Client: The target is the Verruc_Plancto-restricted protein from Planctomycetota bacterium.

Target sequence: MNDALEERLGTLCRRDPRYTRNAYTFVLEALDRTIQRLEAARTTSRHVGGKELLAGIRDFGRERFGPMAKEVFNHWGVLATEDFGQIVFNMISIGLLQRRPQDSIQDFADGYDFERVFERDYRVRVPWEELKS

Starting antibody Fv: VH: DVQLQESGPSLVKPSQTLSLTCSVTGDSITFLEQSWIRKFPGNRLEYMGYVYFTGSTRYNPSLKSRISITRDTSKNQYYLDLNSVTTEDTATYYCANDTPRYWGQGTLVTVSA VL: DIVLTQSPATLSVTPGNSVSLSCRASQSVKESLHWYQQKSHESPRLLIKFANQLVSGIPSRFSGSGSGTDFTLSINSVETEDFGMYFCQQDESRPLTFGGGTKLEIK

This is the structural model for those sequences.
């Protein structure tokens, strides 16, 4: 398992030098976390769409890297949400992920701005019901 | 090409744990999910669950807490444990990868006193 | 759970004739429906993925159509090696489920 995955990631990096191995492994981990969250929210869907994955990437990126997430992504070659789309479709191209007929790289266009979400987002992490009182 | 082979006992007594091994060899073109499916008498297929490359597992709710799927990456093997079996668990058990696209040969497990 | 209902349960056909097998889902599975063939004493073989995409190495006499809740597997000019069980399977919603199968047998 791990050796075969490592070989596939090497192929991806050789074919598209824009992105590092860490970009691919991060997206795969974010996908797994997104599936876990959708299951906890009582959805039965097995498939994660581009919008759901981008939201998962945002949340996992904040959790793991905090305000440094944009800088970390940029180091991986990821400058905008469209790059995560390209990473997903690169993995589809070698059979590491499967494409549904409705999946489009355009689902990752115009997602969110990294600076706003990771550096300028001042959202208070207080439960919503407390704020309403 | 990917080759999968199930192994384990063909007869298990009620209330015991059914334990099976899947050995994976050959060209490893999909490795994100490794799953178990069973086929009951009468041709009904049931997807039991899978283990993801991160070690995360997802199980069919119908099996509740009776099922455990684990793996040993150094041996290219993954395992099924099904606890507290009854005669209703008599089935042919398959390991599988991908959609699934790659299936093992299947192994018949009979649960009988 | 999404129930997949396959019909007919058994379909008898003379080789050379064409057939269609039906799979109906209890709720929409979009295009996430797949078709398998299983011959006696063999593992299931994936024929069609995502409703209508023929898998590499599968003869072109097999085709699939449909979306949402109603799906069809078609076999043009059935050959003797085509007899066996056919299952549909959905992976749009967990748990993944299979249809009850259609047995294709010689008339």
């Amino acid at each position: 398992m791990n050796d075969a995955l490592e070989e596939r990631l090497g192929t991806l990096c050789r074919r598209d030098p824009r992105y590092t191995r860490n970009a691919y492994t991060f997206v795969l981990e974010a996908l797994d976390r997104t599936i876990q969250r959708l299951e906890a929210a009582r959805t039965t869907s097995r498939h994660v769409g581009g919008k759901e994955l981008l939201a998962g990437i945002r949340d996992f990126g904040r959790e793991r890297f905090g305000p440094m997430a944009k800088e970390v992504f940029n180091h991986w070659g990821v400058l905008a949400t469209e790059d995560f789309g390209q990473i997903v479709f690169n993995m589809i191209s070698i059979g590491l992920l499967q494409r549904r007929p409705q999946d489009s790289i355009q689902d990752f266009a115009d997602g969110y701005d990294f600076e706003r979400v990771f550096e300028r987002d001042y959202r208070v992490r207080v439960p919503w019901e407390e704020l309403k009182s | 090409d990917v080759q999968l082979q199930e192994s384990g006992p063909s007869l298990v007594k009620p209330s015991q744990t059914l334990s099976l091994t899947c050995s994976v060899t050959g060209d490893s073109i999909t490795f994100l999910e490794q799953s178990w499916i069973r086929k009951f008498p009468g041709n009904r297929l049931e997807y039991m669950g899978y283990v993801y490359f991160t070690g995360s597992t997802r199980y069919n709710p119908s099996l509740k807490s009776r099922i455990s799927i684990t793996r040993d990456t150094s041996k290219n093997q993954y395992y099924l444990d099904l606890n507290s079996v009854t005669t209703e668990d008599t089935a042919t058990y398959y390991c599988a990868n991908d959609t699934p696209r790659y299936w093992g040969q299947g192994t018949l497990v009979t649960v009988s006193a | 759970d999404i129930v997949l209902t396959q019909s007919p349960a058994t379909l008898s056909v003379t080789p050379g004739n064409s057939v269609s097998l039906s799979c109906r889902a209890s709720q929409s599975v979009k295009e996430s429906l797949h078709w398998y063939q299983q011959k006696s004493h063999e593992s299931p073989r994936l024929l069609i993925k995502f409703a209508n995409q023929l898998v590499s190495g599968i003869p072109s006499r097999f085709s699939g159509s449909g979306s949402g809740t109603d799906f069809t597997l078609s076999i043009n000019s059935v050959e003797t090696e085509d007899f066996g069980m056919y299952f549909c399977q959905q992976d749009e919603s967990r748990p993944l489920t299979f249809g009850g199968g259609t047995k294709l047998e010689i008339k």

Consultant: Every structure and binding outcome here is a computed prediction rather than a measurement.

Client: With the heavy chain (HC), light chain (LC) and target each numbered sequentially, how does HC L32S + LC S93Q fare?

Consultant: It is expected to hurt badly. Originally, HC Leu32 in CDR-H1 rests against target Leu28 and Leu96, and LC Ser93 in CDR-L3 against target Thr44. The mutant cannot be placed reliably, so lost hydrophobic packing is only a possible cause.

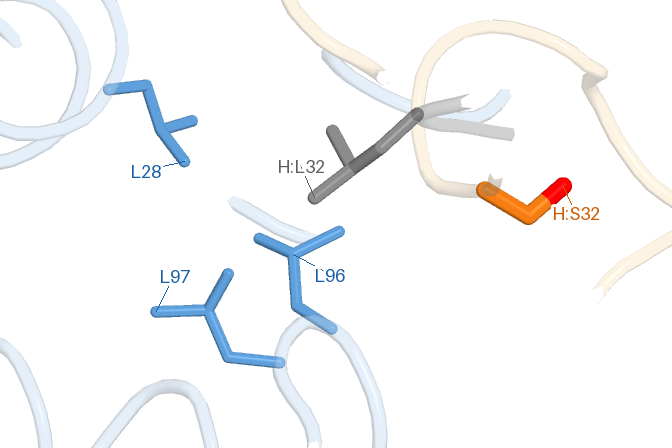
HC L32S overlaid on the earlier pose near target Leu28, Leu96 and Leu97, with the old side chain gray, the new orange and target residues blue. Each close-up shows one of several predicted models, with close polar atoms joined by dashes; only those that persist from model to model count as bonds in the text.

Client: What about HC Y52L + HC R58N, in CDR-H2?

Consultant: This is a far poorer predicted binder than the start. The edits remove a ring lying against target Asp32 and an arginine that salt-bridges target Asp32 and Glu39. Either loss could matter; the new contacts are uncertain.

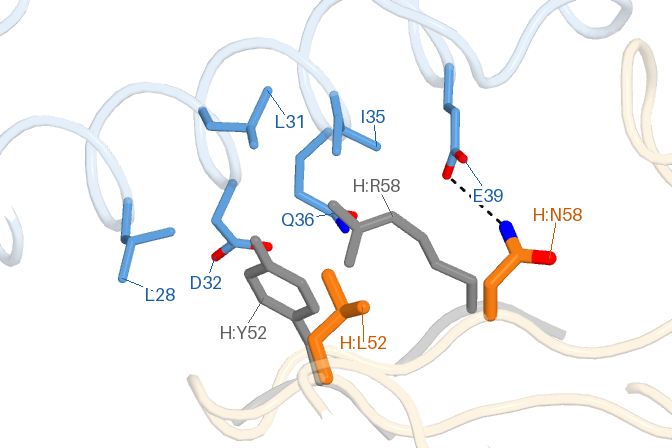
HC Y52L + HC R58N near target Asp32 and Glu39.

Client: And HC S28N + LC D91E + LC L96Y?

Consultant: Affinity is expected to fall sharply. HC Ser28 only grazes target Ala4, but in CDR-L3, LC Asp91 salt-bridges target Arg46 and hydrogen-bonds target His47, while LC Leu96 leans on that arginine. Longer side chains may disturb this arrangement, though no dependable pose shows how.

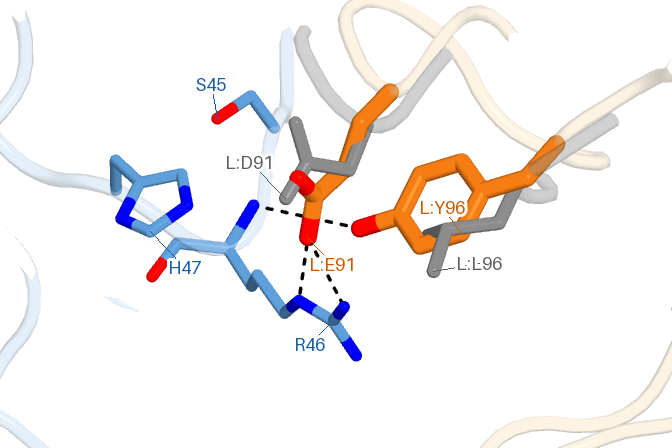
LC D91E + LC L96Y beside target Ser45, Arg46 and His47.

Client: What does HC R58W + LC S32Y do?

Consultant: It is predicted to be harmless, without benefit, so the start remains the current lead. HC Trp58 gives up the arginine's salt bridges. In CDR-L1, LC Tyr32 packs against target His47 and Arg100, where serine only brushed the histidine. Together with new hydrogen bonds elsewhere to target Ser45 and Arg46, this may offset the loss.

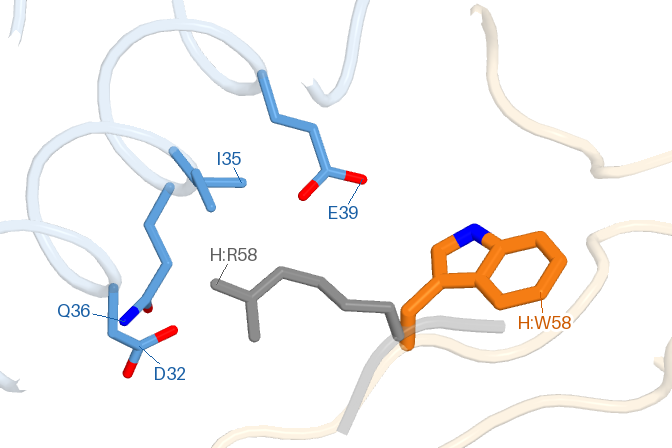
HC R58W near target Asp32, Ile35, Gln36 and Glu39.

Client: How about LC F50S + LC S93N?

Consultant: That mutant is far inferior by the score, with no trustworthy pose. LC Phe50 in CDR-L2 normally covers target Arg99, Arg100 and Pro101, which serine is probably too small to do. The edit beside target Thr44 may also contribute.

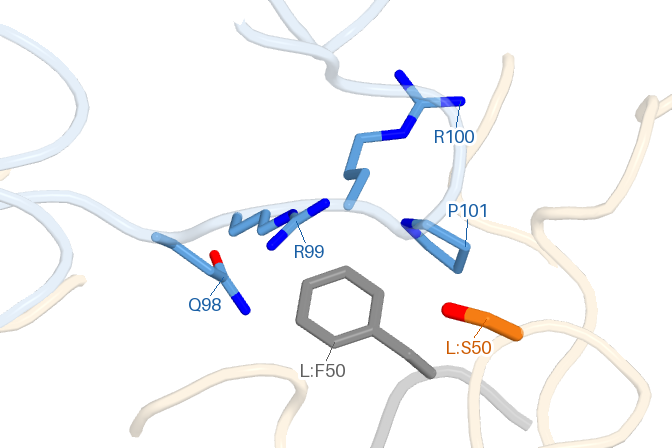
LC F50S beside target Gln98 through Pro101.

Client: And HC F31T + HC T54N + HC T99S?

Consultant: These are expected to reduce affinity greatly. Beforehand, HC Phe31 touches target Ala4, HC Thr54 hydrogen-bonds target Asp32, and HC Thr99 in CDR-H3 hardly reaches target Arg46 and Gln98. The mutant's placement is too uncertain to explain the drop.

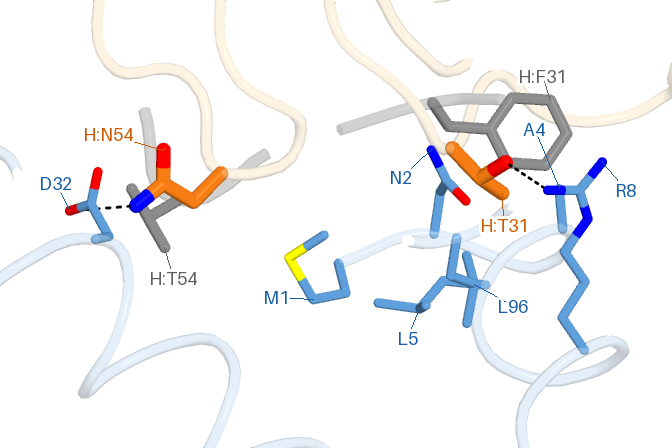
HC F31T + HC T54N near target Ala4, Arg8 and Asp32.

Client: What happens with HC I29G + HC T99I + LC S93Y?

Consultant: It is a better predicted binder and becomes the current lead. HC Ile99 now packs against target Gln98, and LC Tyr93 extends the contact with target Thr44 to Ser45. HC Gly29 largely surrenders isoleucine's contact with target Arg8. Added loop packing may outweigh that, but no edit can be credited alone.

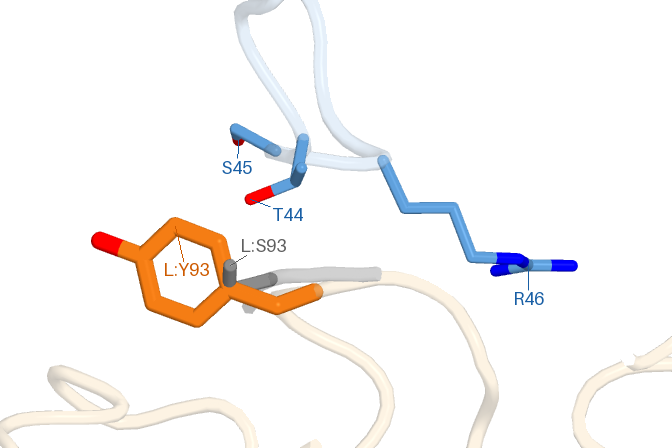
LC S93Y beside target Thr44, Ser45 and Arg46.

Client: What about HC T30Q + LC F50W?

Consultant: They are level by the score and are not kept. HC Gln30 turns a glancing CDR-H1 contact into packing against target Asn2, Ala4 and Leu5, with a hydrogen bond to the asparagine. LC Trp50 covers target Arg100 and Pro101 as phenylalanine does, suggesting either ring serves. Why the extra contacts bring no gain is unclear.

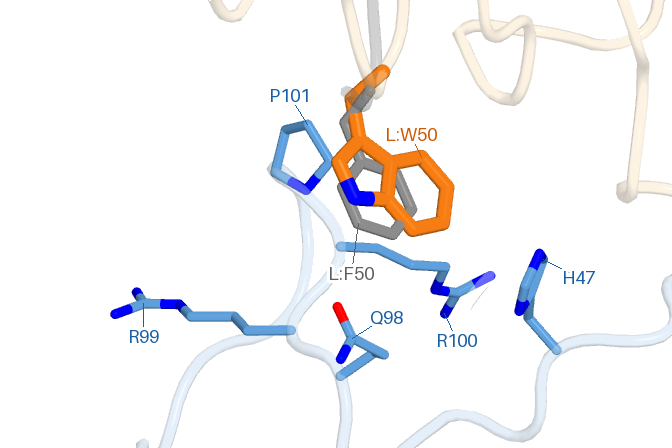
LC F50W near target His47, Arg100 and Pro101.

Client: And HC L32H + LC L96K?

Consultant: This pair is predicted to be harmful. HC His32 hydrogen-bonds the backbone of target Leu96 but loses packing against it and target Leu28. LC Lys96 replaces packing against target Arg46 with a nearby positive charge. Poorer hydrophobic coverage and repulsion are both plausible causes.

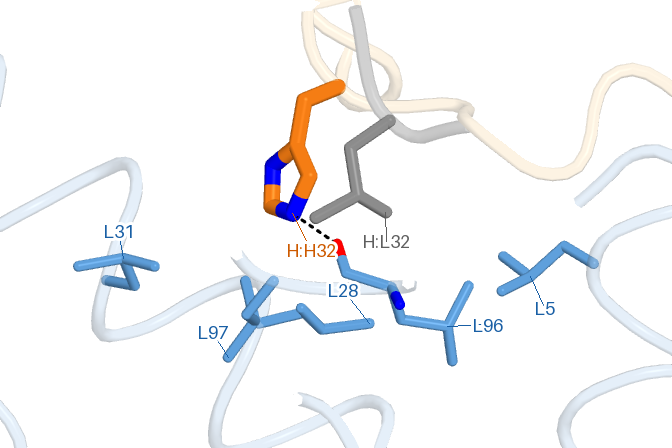
HC L32H among target Leu28, Leu96 and Leu97.

Client: How does HC Y52F + LC L96F fare?

Consultant: It is expected to enhance affinity greatly and becomes the current lead. HC Phe52 stays against target Asp32, dropping tyrosine's hydrogen bond to the target Leu28 backbone. LC Phe96 contacts target Ser45 as well as Arg46, and HC Asp98 gains a backbone hydrogen bond to that arginine. Aromatic faces often suit arginine, which may help here, but the two edits' effects cannot be separated.

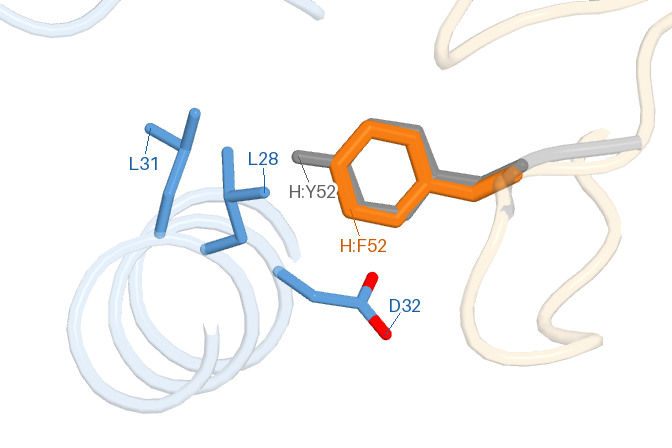
HC Y52F near target Leu28, Leu31 and Asp32.

Client: What about LC F50Q + LC F96Y?

Consultant: The mutant is a much poorer predicted binder. LC Gln50 trades broad packing over target His47 and Gln98 through Pro101 for a hydrogen bond to target Arg100. LC Tyr96 keeps target Arg46 but loses Ser45. The missing ring may be costly, and the added hydroxyl may fit badly.

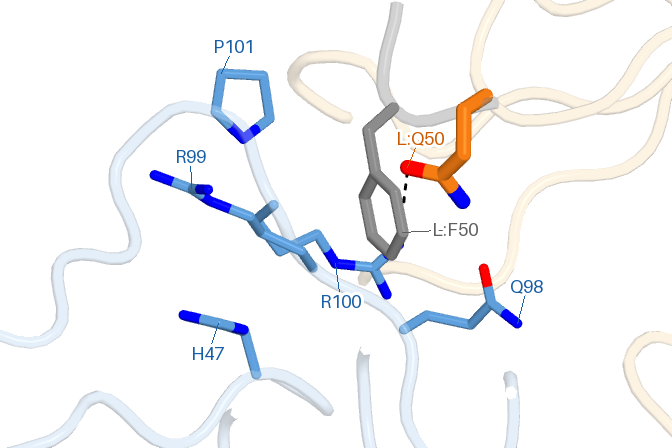
LC F50Q beside target His47 and Gln98 through Pro101.

Client: And HC D98N + LC E31Q?

Consultant: Predicted affinity is about unchanged, and the current lead stays. HC Asn98 preserves aspartate's hydrogen bonds to target Arg46 and Gln98. LC Gln31 in CDR-L1 loses the salt bridge to target Arg100 and the hydrogen bond to target Gln102. Neither negative charge appears essential.

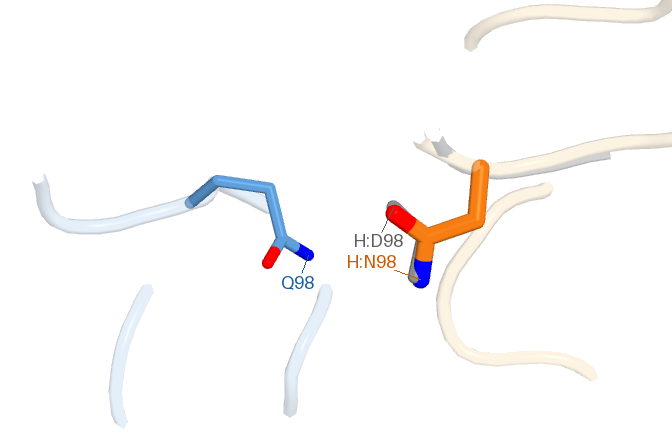
HC D98N beside target Gln98.

Client: What does LC F50S + LC N52L do?

Consultant: It is expected to hurt. Neither new CDR-L2 residue holds a consistent target contact. LC Asn52 only skims target Pro101, so losing the broad coverage of LC Phe50 is the likelier cause.

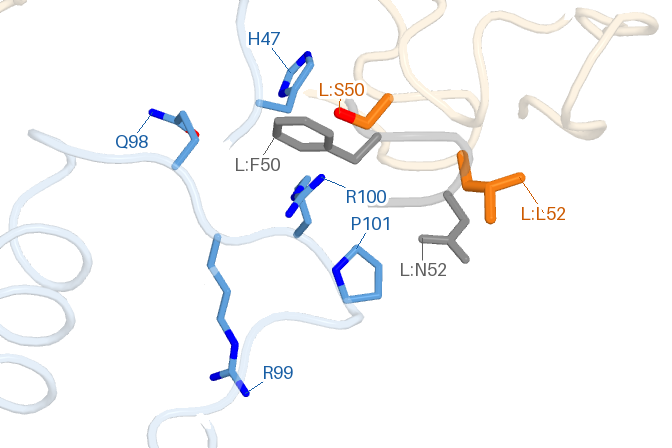
LC F50S + LC N52L near target His47, Arg100 and Pro101.

Client: And HC F52N + HC F53L + LC R94L?

Consultant: By the score, it is far inferior. HC Asn52 swaps packing for a hydrogen bond to target Asp32. HC Leu53 scarcely reaches target Leu5 and Leu28, which phenylalanine covers, and LC Leu94 loses the salt bridge to target Glu39. HC Leu32 also loses contacts with target leucines, suggesting that the hydrophobic patch loosens.

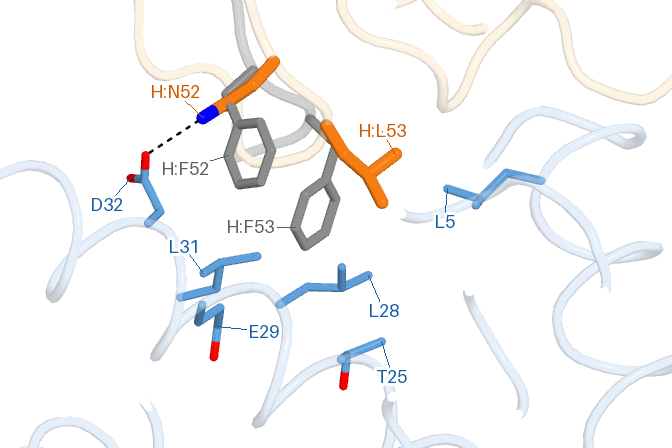
HC F52N + HC F53L near target Leu5, Leu28 and Asp32.

Client: Which design comes out best overall?

Consultant: The one carrying HC I29G + HC Y52F + HC T99I + LC S93Y + LC L96F. It is a far better predicted binder than the start, with a confidently modelled interface.

Final design: VH: DVQLQESGPSLVKPSQTLSLTCSVTGDSGTFLEQSWIRKFPGNRLEYMGYVFFTGSTRYNPSLKSRISITRDTSKNQYYLDLNSVTTEDTATYYCANDIPRYWGQGTLVTVSA VL: DIVLTQSPATLSVTPGNSVSLSCRASQSVKESLHWYQQKSHESPRLLIKFANQLVSGIPSRFSGSGSGTDFTLSINSVETEDFGMYFCQQDEYRPFTFGGGTKLEIK

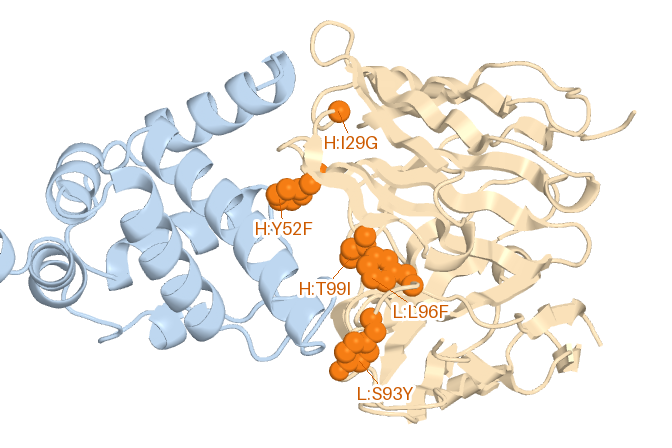
The final complex, with the target pale blue, the binder pale orange and side chains that differ from the start as orange spheres.

Client: What does this target want from a binder?

Consultant: The predictions favor hydrophobic HC Leu32 and HC Phe53 against the target's leucine patch, and a ring at LC position 50 over the loop around target Pro101. Around target Thr44 through His47, they favor aromatic LC Tyr93 and LC Phe96, with acidic HC Glu33 and LC Asp91 pairing with target Arg46, and HC Ile99 nearby on target Gln98. Target Asp32 suits HC Phe52, flanked by hydrogen bonds from HC Thr54 and HC Ser56.

Charge looks negotiable at HC positions 58 and 98 and LC position 31. The predictions disfavor small or polar replacements at the main packing sites, and lysine or tyrosine at LC position 96. Since every mutant combines edits, these preferences for individual positions remain inferences.